Design review of a minibinder against a cytoplasmic protein

The target was a cytoplasmic protein, possibly a single domain of it: MKKVALFVFNGDPVCFIHVLLNGLDLQAKGMAGRIIVEGAATALLPKLADQGNPLHKLWEKAKSQGIVDGVCKGCAHKMGTADEAVKQGLSLLDDMSGHPSMSAYMEAGFEVISF

The starting binder was: GRKWLLGFLRNFLRKAESPEVSAPEKRKAMKRFVKDAPQVIEAAVAGSGIESPGEKEELRQEYARMAQRVLRALEEALARQ

Co-folded model of the target and the binder:
């Protein structure tokens, strides 16, 4: 089974929608998609929770399918969105000096793609 | 709120119950669940709109019982592997 870990650093919503679409598409095709929210993308969290945001429904769908593995703890703290991540029921990932480890995904058999 | 807490719990329960999720991934999920659940529960209680300390404590205990069921499911799934 193909496994892909999608690390999204880019805070641009136009980039972020493609991460959501590809994560959901991997799952729909019987593959494993995992989404890790990093960098400036961690600032999107409050906006993604807003029902008026065009990405809201896709974001909720990704969360409901369990493919959002979490949010970088260090980055979310720097952007002021760590509490928002917890409020939304998202894990704060810190296994590599306060940040999520790409190599841990590689060791688990995931191809890592960054955005 | 309650909606996002239930989503959090369901996602970990799904990992416990899914045969395609490997034992190492389930062990990582269990460790992360134990670490994160108290914070998510407190956020859900804080977002409930309940002001009474007694009612807040009852809600917290309800959420804790739900979390304990998910943790047991993870433990049982790992014991079978």
């Amino acid at each position: 089974m193909k496994k892909v870990a999608l690390f999204v650093f880019n805070g641009d919503p136009v980039c972020f929608i493609h991460v959501l679409l590809n994560g959901l598409d991997l799952q729909a095709k019987g593959m494993a998609g995992r989404i890790i929210v990093e960098g400036a993308a961690t600032a999107l969290l409050p906006k993604l929770a807003d029902q008026g945001n065009p990405l809201h429904k896709l974001w909720e769908k990704a969360k409901s399918q369990g493919i959002v593995d979490g949010v970088c703890k260090g980055c979310a703290h720097k952007m002021g969105t760590a509490d928002e991540a917890v409020k939304q029921g998202l894990s704060l990932l810190d296994d590599m000096s306060g940040h999520p480890s790409m190599s841990a995904y590689m060791e688990a058999g995931f191809e890592v793609i960054s955005f | 709120g309650r909606k996002w807490l239930l989503g959090f719990l369901r996602n970990f329960l799904r990992k416990a119950e899914s045969p395609e999720v490997s034992a190492p991934e389930k062990r990582k999920a269990m460790k992360r669940f134990v670490k994160d659940a108290p914070q998510v529960i407190e956020a859900a209680v804080a977002g409930s709109g309940i002001e009474s300390p007694g009612e807040k404590e009852e809600l917290r205990q309800e959420y804790a019982r739900m979390a304990q069921r998910v943790l047991r499911a993870l433990e049982e799934a790992l014991a079978r592997q």

All structures and binding effects here were predicted rather than measured, and experiments might show otherwise.

The first candidate carried N11L in helix 1, where the binder's Asn11 hydrogen-bonded to the backbone of target Lys63 and rested against Gly66. Predicted affinity fell sharply, and the starting design remained the reference. No reliable pose emerged, plausibly because leucine lacks the amide that made the bond.

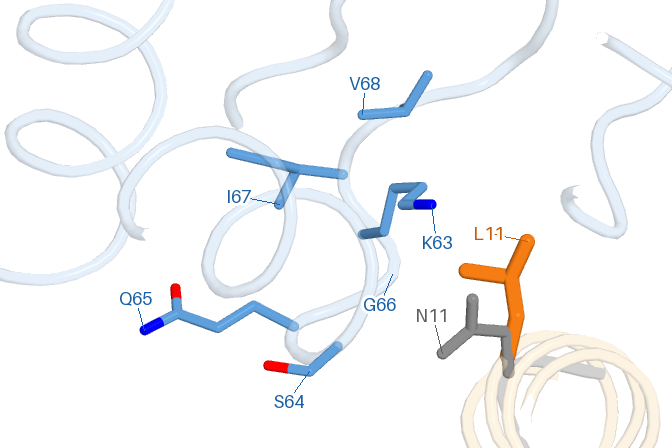
N11L overlaid on the reference pose near target Lys63 and Gly66, with the old side chain gray, the new one orange and target residues blue. Here and below, any dashes link polar atoms that lie close in one sampled model; some don't hold up in repeat predictions, and the text doesn't count them.

R14Y replaced a helix 1 arginine that bonded to the backbone of target Ser64 and lay against Gln65. The substitution was predicted to impair binding. The variant could not be placed with confidence, but tyrosine presumably lacked arginine's flexible reach toward backbone oxygens.

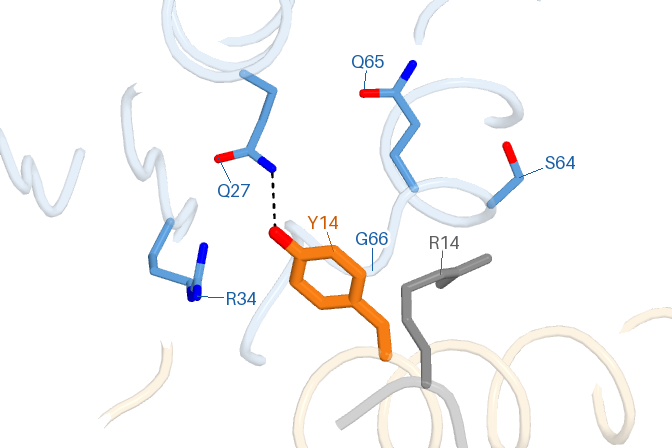
R14Y with target Ser64, Gln65 and Gly66.

F12S removed a helix 1 ring that only grazed target Ser91. With it, the binder's modelled hold loosened. The pose became uncertain, and so faint a contact hardly explained the loss; the ring may have supported the binder's own fold.

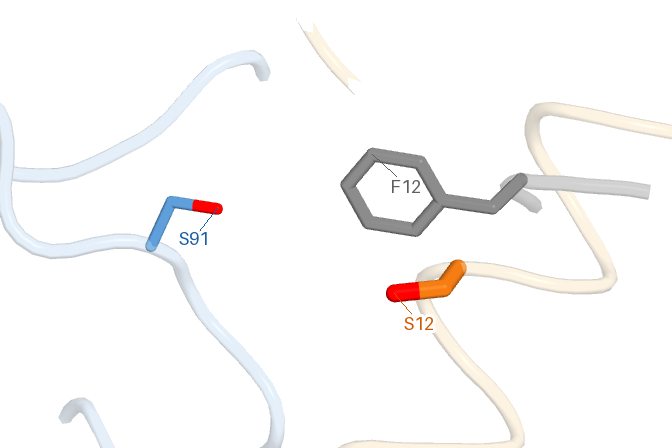
F12S with target Ser91.

W4E changed a tryptophan early in helix 1 that touched target Ala49, Lys87 and Gln88 and hydrogen-bonded to Glu60. Predicted affinity rose greatly, making this candidate the reference. Glu4 kept only the Lys87 and Gln88 contacts, while binder Lys35 settled against target Asp94. An acid may have suited the neighborhood of Lys87 better than a bulky ring, although no salt bridge appeared there.

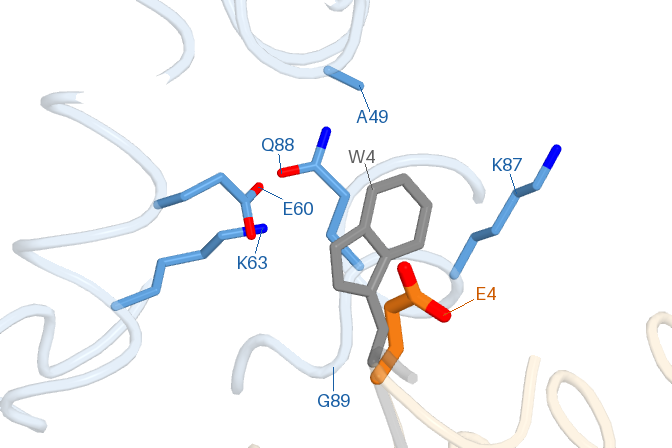
W4E with target Ala49, Glu60, Lys87 and Gln88.

D36N neutralized a helix 2 aspartate that touched and hydrogen-bonded to target Ser91. It raised predicted affinity by a wide margin, and joined W4E in the reference. Asn36 stayed against Ser91 but bonded to the backbone of target Leu92, perhaps because an amide can donate a hydrogen bond where a carboxylate cannot. Binder Pro24 gained contact with target Ala108, and binder Lys28 with Asp69 and Tyr105. Binder Lys35 lost a bond to the Leu92 backbone, and binder Val40 eased off target Gly89.

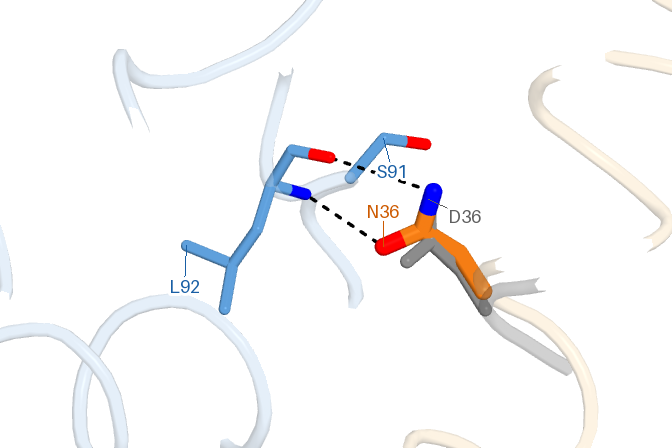
D36N with target Ser91 and Leu92.

K15R and N36S came together. Lys15, in helix 1, formed a salt bridge with target Asp69 close to the like-charged Arg34, while Asn36 held the target's Leu92 backbone. With the pair, the computed hold loosened greatly and no dependable pose remained. Serine may have been too short, or arginine awkward beside Arg34, but the effects could not be separated.

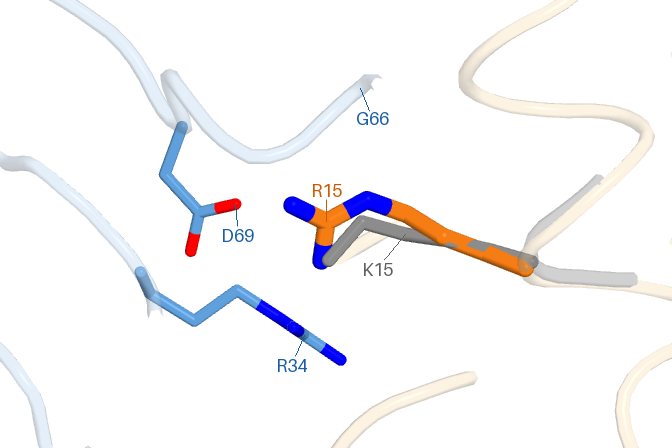
K15R overlaid on the reference pose, with target Arg34, Gly66 and Asp69.

Q39A shortened a helix 2 glutamine that leaned on target Val86. Predicted affinity held steady, and the reference kept Gln39. Alanine only brushed Val86, suggesting that this contact contributed little.

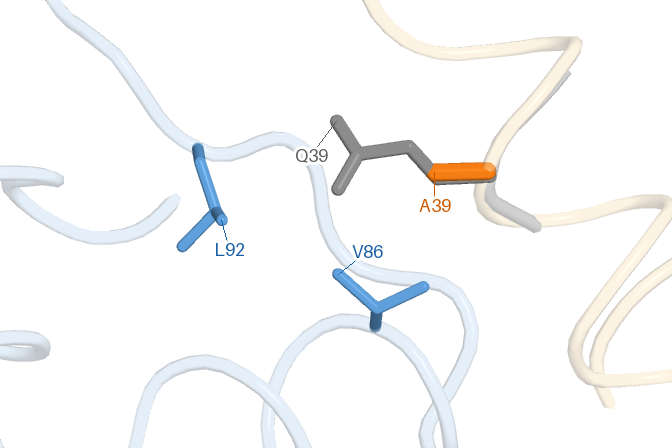
Q39A with target Val86 and Leu92.

The next candidate combined R14Q and E20F. Arg14 by then bonded to the backbones of target Ser64 and Gln65, whereas Glu20, in a binder loop, scarcely reached target Met1. The pair was predicted to impair binding severely, and the model found no convincing placement. Losing arginine's bonds would fit the R14Y result, though the added phenylalanine could also have mattered.

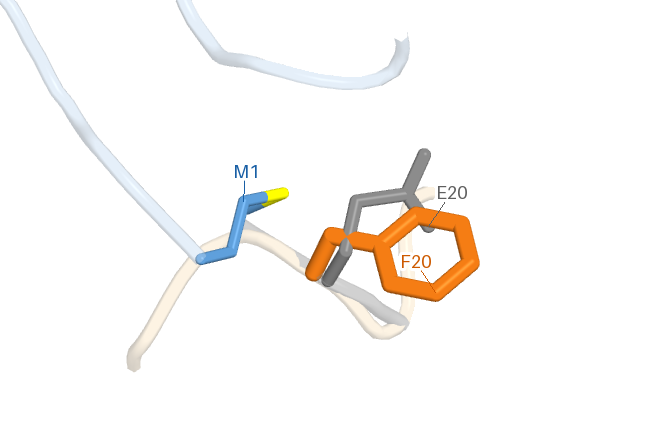
E20F overlaid on the reference pose, with target Met1.

N36H put a ring in place of the amide beside target Ser91 and Leu92. With it, the modelled hold became much looser and the pose unreliable. Histidine can also donate a hydrogen bond, so its size or geometry was the likelier problem.

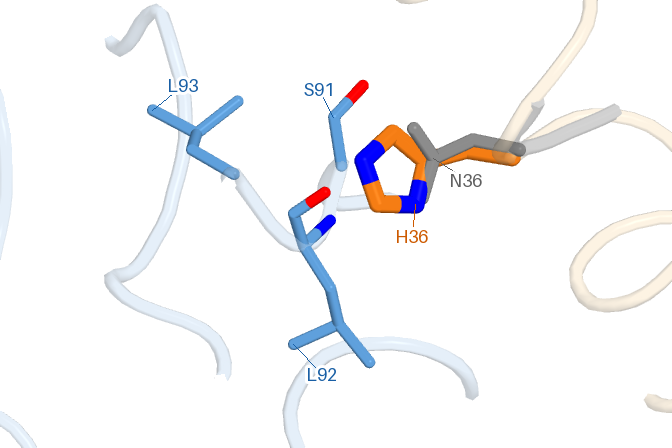
N36H overlaid on the reference pose, with target Ser91, Leu92 and Leu93.

F12I exchanged the ring that skimmed target Ser91 for a branched aliphatic side chain. Predicted affinity fell steeply. Ile12 made no lasting target contact. Taken with F12S, this suggested that the position needed an aromatic shape and that hydrophobicity alone was insufficient.

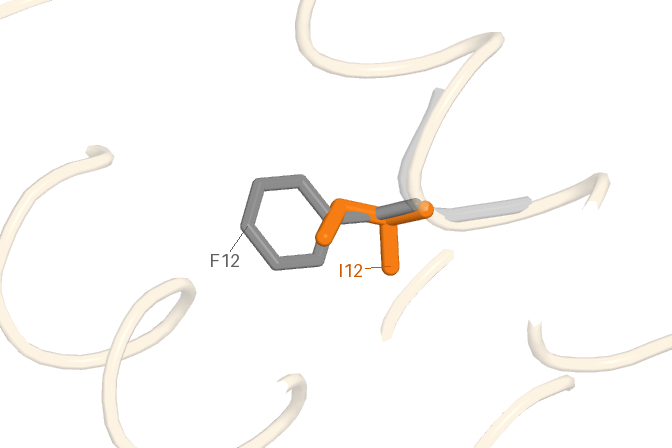
F12I, with the earlier binder overlaid on the new pose and no target residue near enough to draw.

N36F removed the amide that bonded to the backbone of target Leu92. It was predicted to weaken binding greatly. No trustworthy pose was obtained; phenylalanine could not supply that bond and, like histidine, may have crowded the target loop.

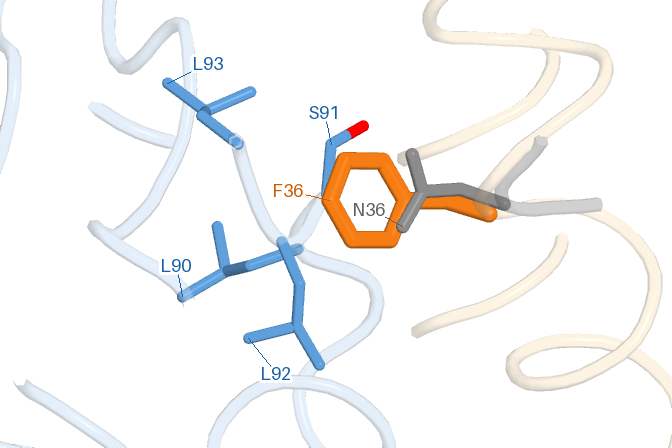
N36F overlaid on the reference pose, with target Leu90 through Leu93.

R14K and V40A altered both the arginine at the backbone of target Ser64 and Gln65 and a helix 2 valine lightly touching target Val86, Gly89 and Leu90. The predicted hold loosened greatly, leaving the placement uncertain. Lysine kept the charge but may not have reproduced arginine's hydrogen bonding, although the loss of valine could have contributed.

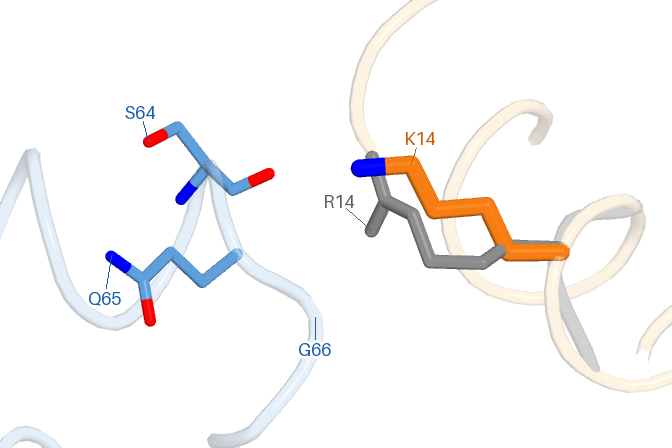
R14K overlaid on the reference pose, with target Ser64, Gln65 and Gly66.

V21W enlarged a binder loop residue that just reached target Arg34. Computed affinity fell. Trp21 lay against Arg34, binder Glu25 gained a salt bridge to target Lys3, and binder Lys28 met target Ala104. Some like-charge pairings eased too, but binder Asn11 lost its bond to the target's Lys63 backbone. That loss may have outweighed the gains, consistent with N11L.

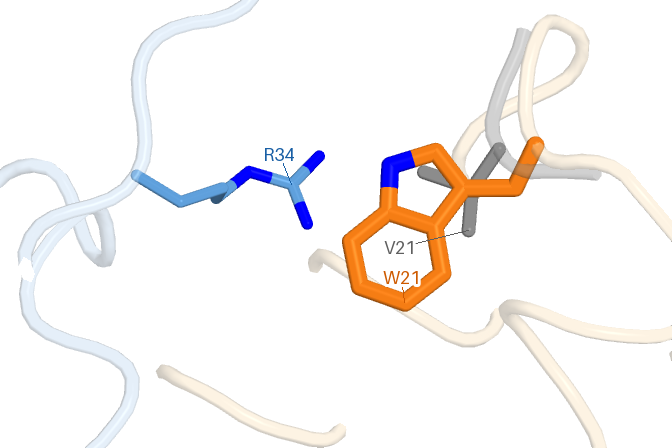
V21W with target Arg34.

L13D and S22N changed a helix 1 leucine with no persistent target contact and a loop serine that grazed target Lys3 and Ala108. Together they were predicted to impair binding severely, and no clear pose emerged. The contacts offered little explanation; aspartate might have destabilized the helix, but neither substitution was tested alone.

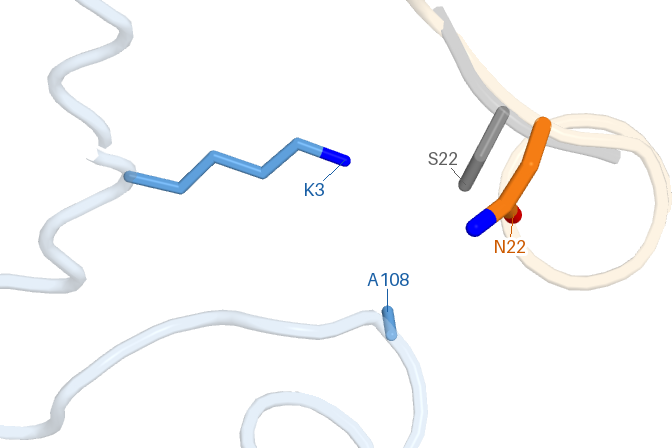
S22N overlaid on the reference pose, with target Lys3 and Ala108.

F12Y and K28L were also paired. Phe12 only skimmed target Ser91, while Lys28, in helix 2, formed a salt bridge with target Asp69 and touched Tyr105. With both substitutions, the modelled hold tightened, and this candidate became the reference. Tyr12 hydrogen-bonded to Ser91, Leu28 gave up the salt bridge and sat against target Ala104 and Tyr105, and binder Asn36 gained packing against target Leu92. The added hydroxyl, the nonpolar packing or both could have been responsible.

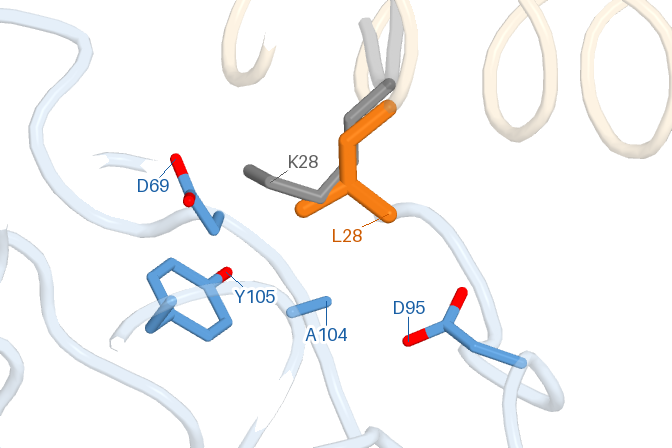
K28L with target Asp69, Asp95, Ala104 and Tyr105.

L28I reshaped the leucine resting on target Ala104 and Tyr105. Predicted affinity stayed about level, and the reference kept Leu28. Isoleucine retained only Ala104, which suggested some tolerance in how this patch was covered.

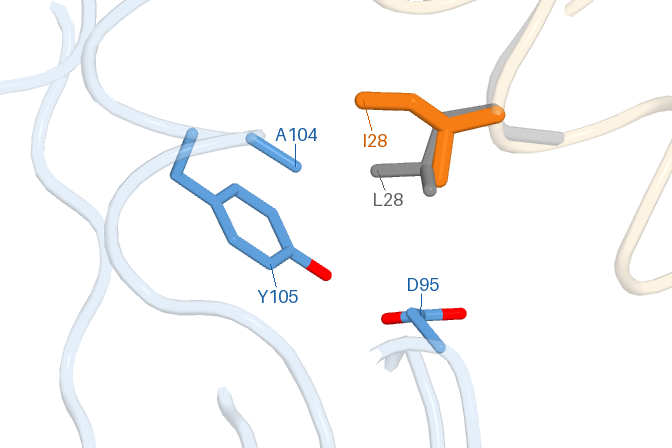
L28I with target Asp95, Ala104 and Tyr105.

E20W and K35R replaced the loop glutamate, by then lying against target Met1, and the helix 2 lysine salt-bridged to target Asp94. They made no appreciable difference to predicted binding and were not carried forward. Trp20 only brushed target Met1 and Lys3, while Arg35 kept the bridge and pressed against Asp94. The preserved charge may have been all that site needed.

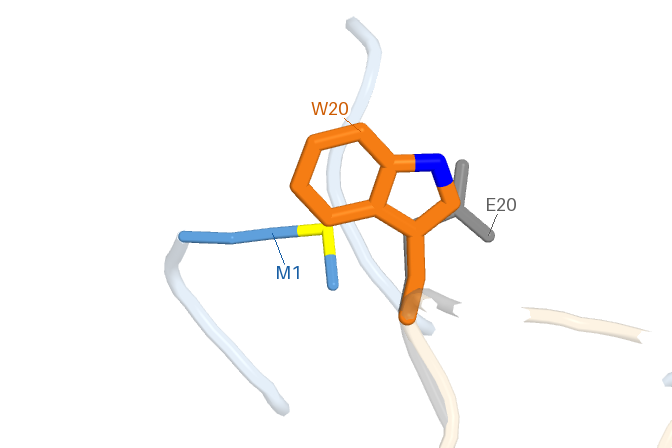
E20W with target Met1.

The best design carried W4E, F12Y, K28L and D36N, had a confidently modelled interface and was predicted to bind far better than the start: GRKELLGFLRNYLRKAESPEVSAPEKRLAMKRFVKNAPQVIEAAVAGSGIESPGEKEELRQEYARMAQRVLRALEEALARQ

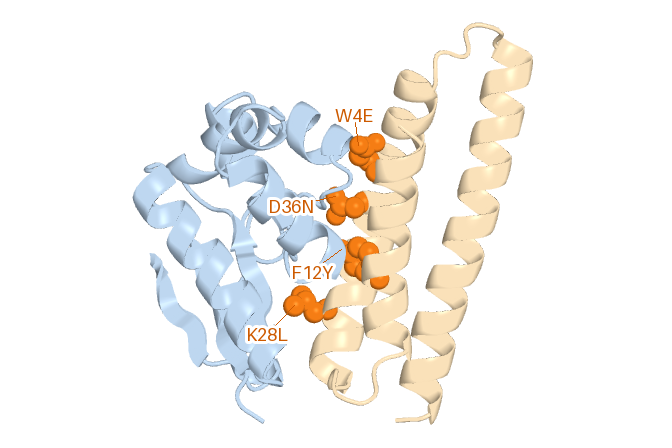
The final complex, with the target pale blue, the binder pale orange and side chains that differ from the start as orange spheres.

Overall, the predictions favored a binder that hydrogen-bonded to the target's backbone: Asn11 at target Lys63, Arg14 at Ser64 and Gln65, and Asn36 at Leu92. At binder position 36, a compact neutral amide did far better than an acid or a ring. Position 4 preferred glutamate to tryptophan beside target Lys87 and Gln88. Position 12 appeared to need an aromatic ring, and tyrosine there was favored together with leucine or isoleucine at position 28, facing target Ala104.

Around these positions, binder Lys15 and Arg32 paired with target Asp69, Arg32 also with Asp95, Lys35 with Asp94, and binder Glu25 with target Arg34, while binder Phe8 covered target Gly89. None of these was tested alone. Binder positions 35 and 39 looked tolerant of arginine and alanine, respectively. The predictions argued against replacing the backbone-binding side chains, removing the ring at position 12 or putting tryptophan at position 21, and, less certainly, against an acid at position 13.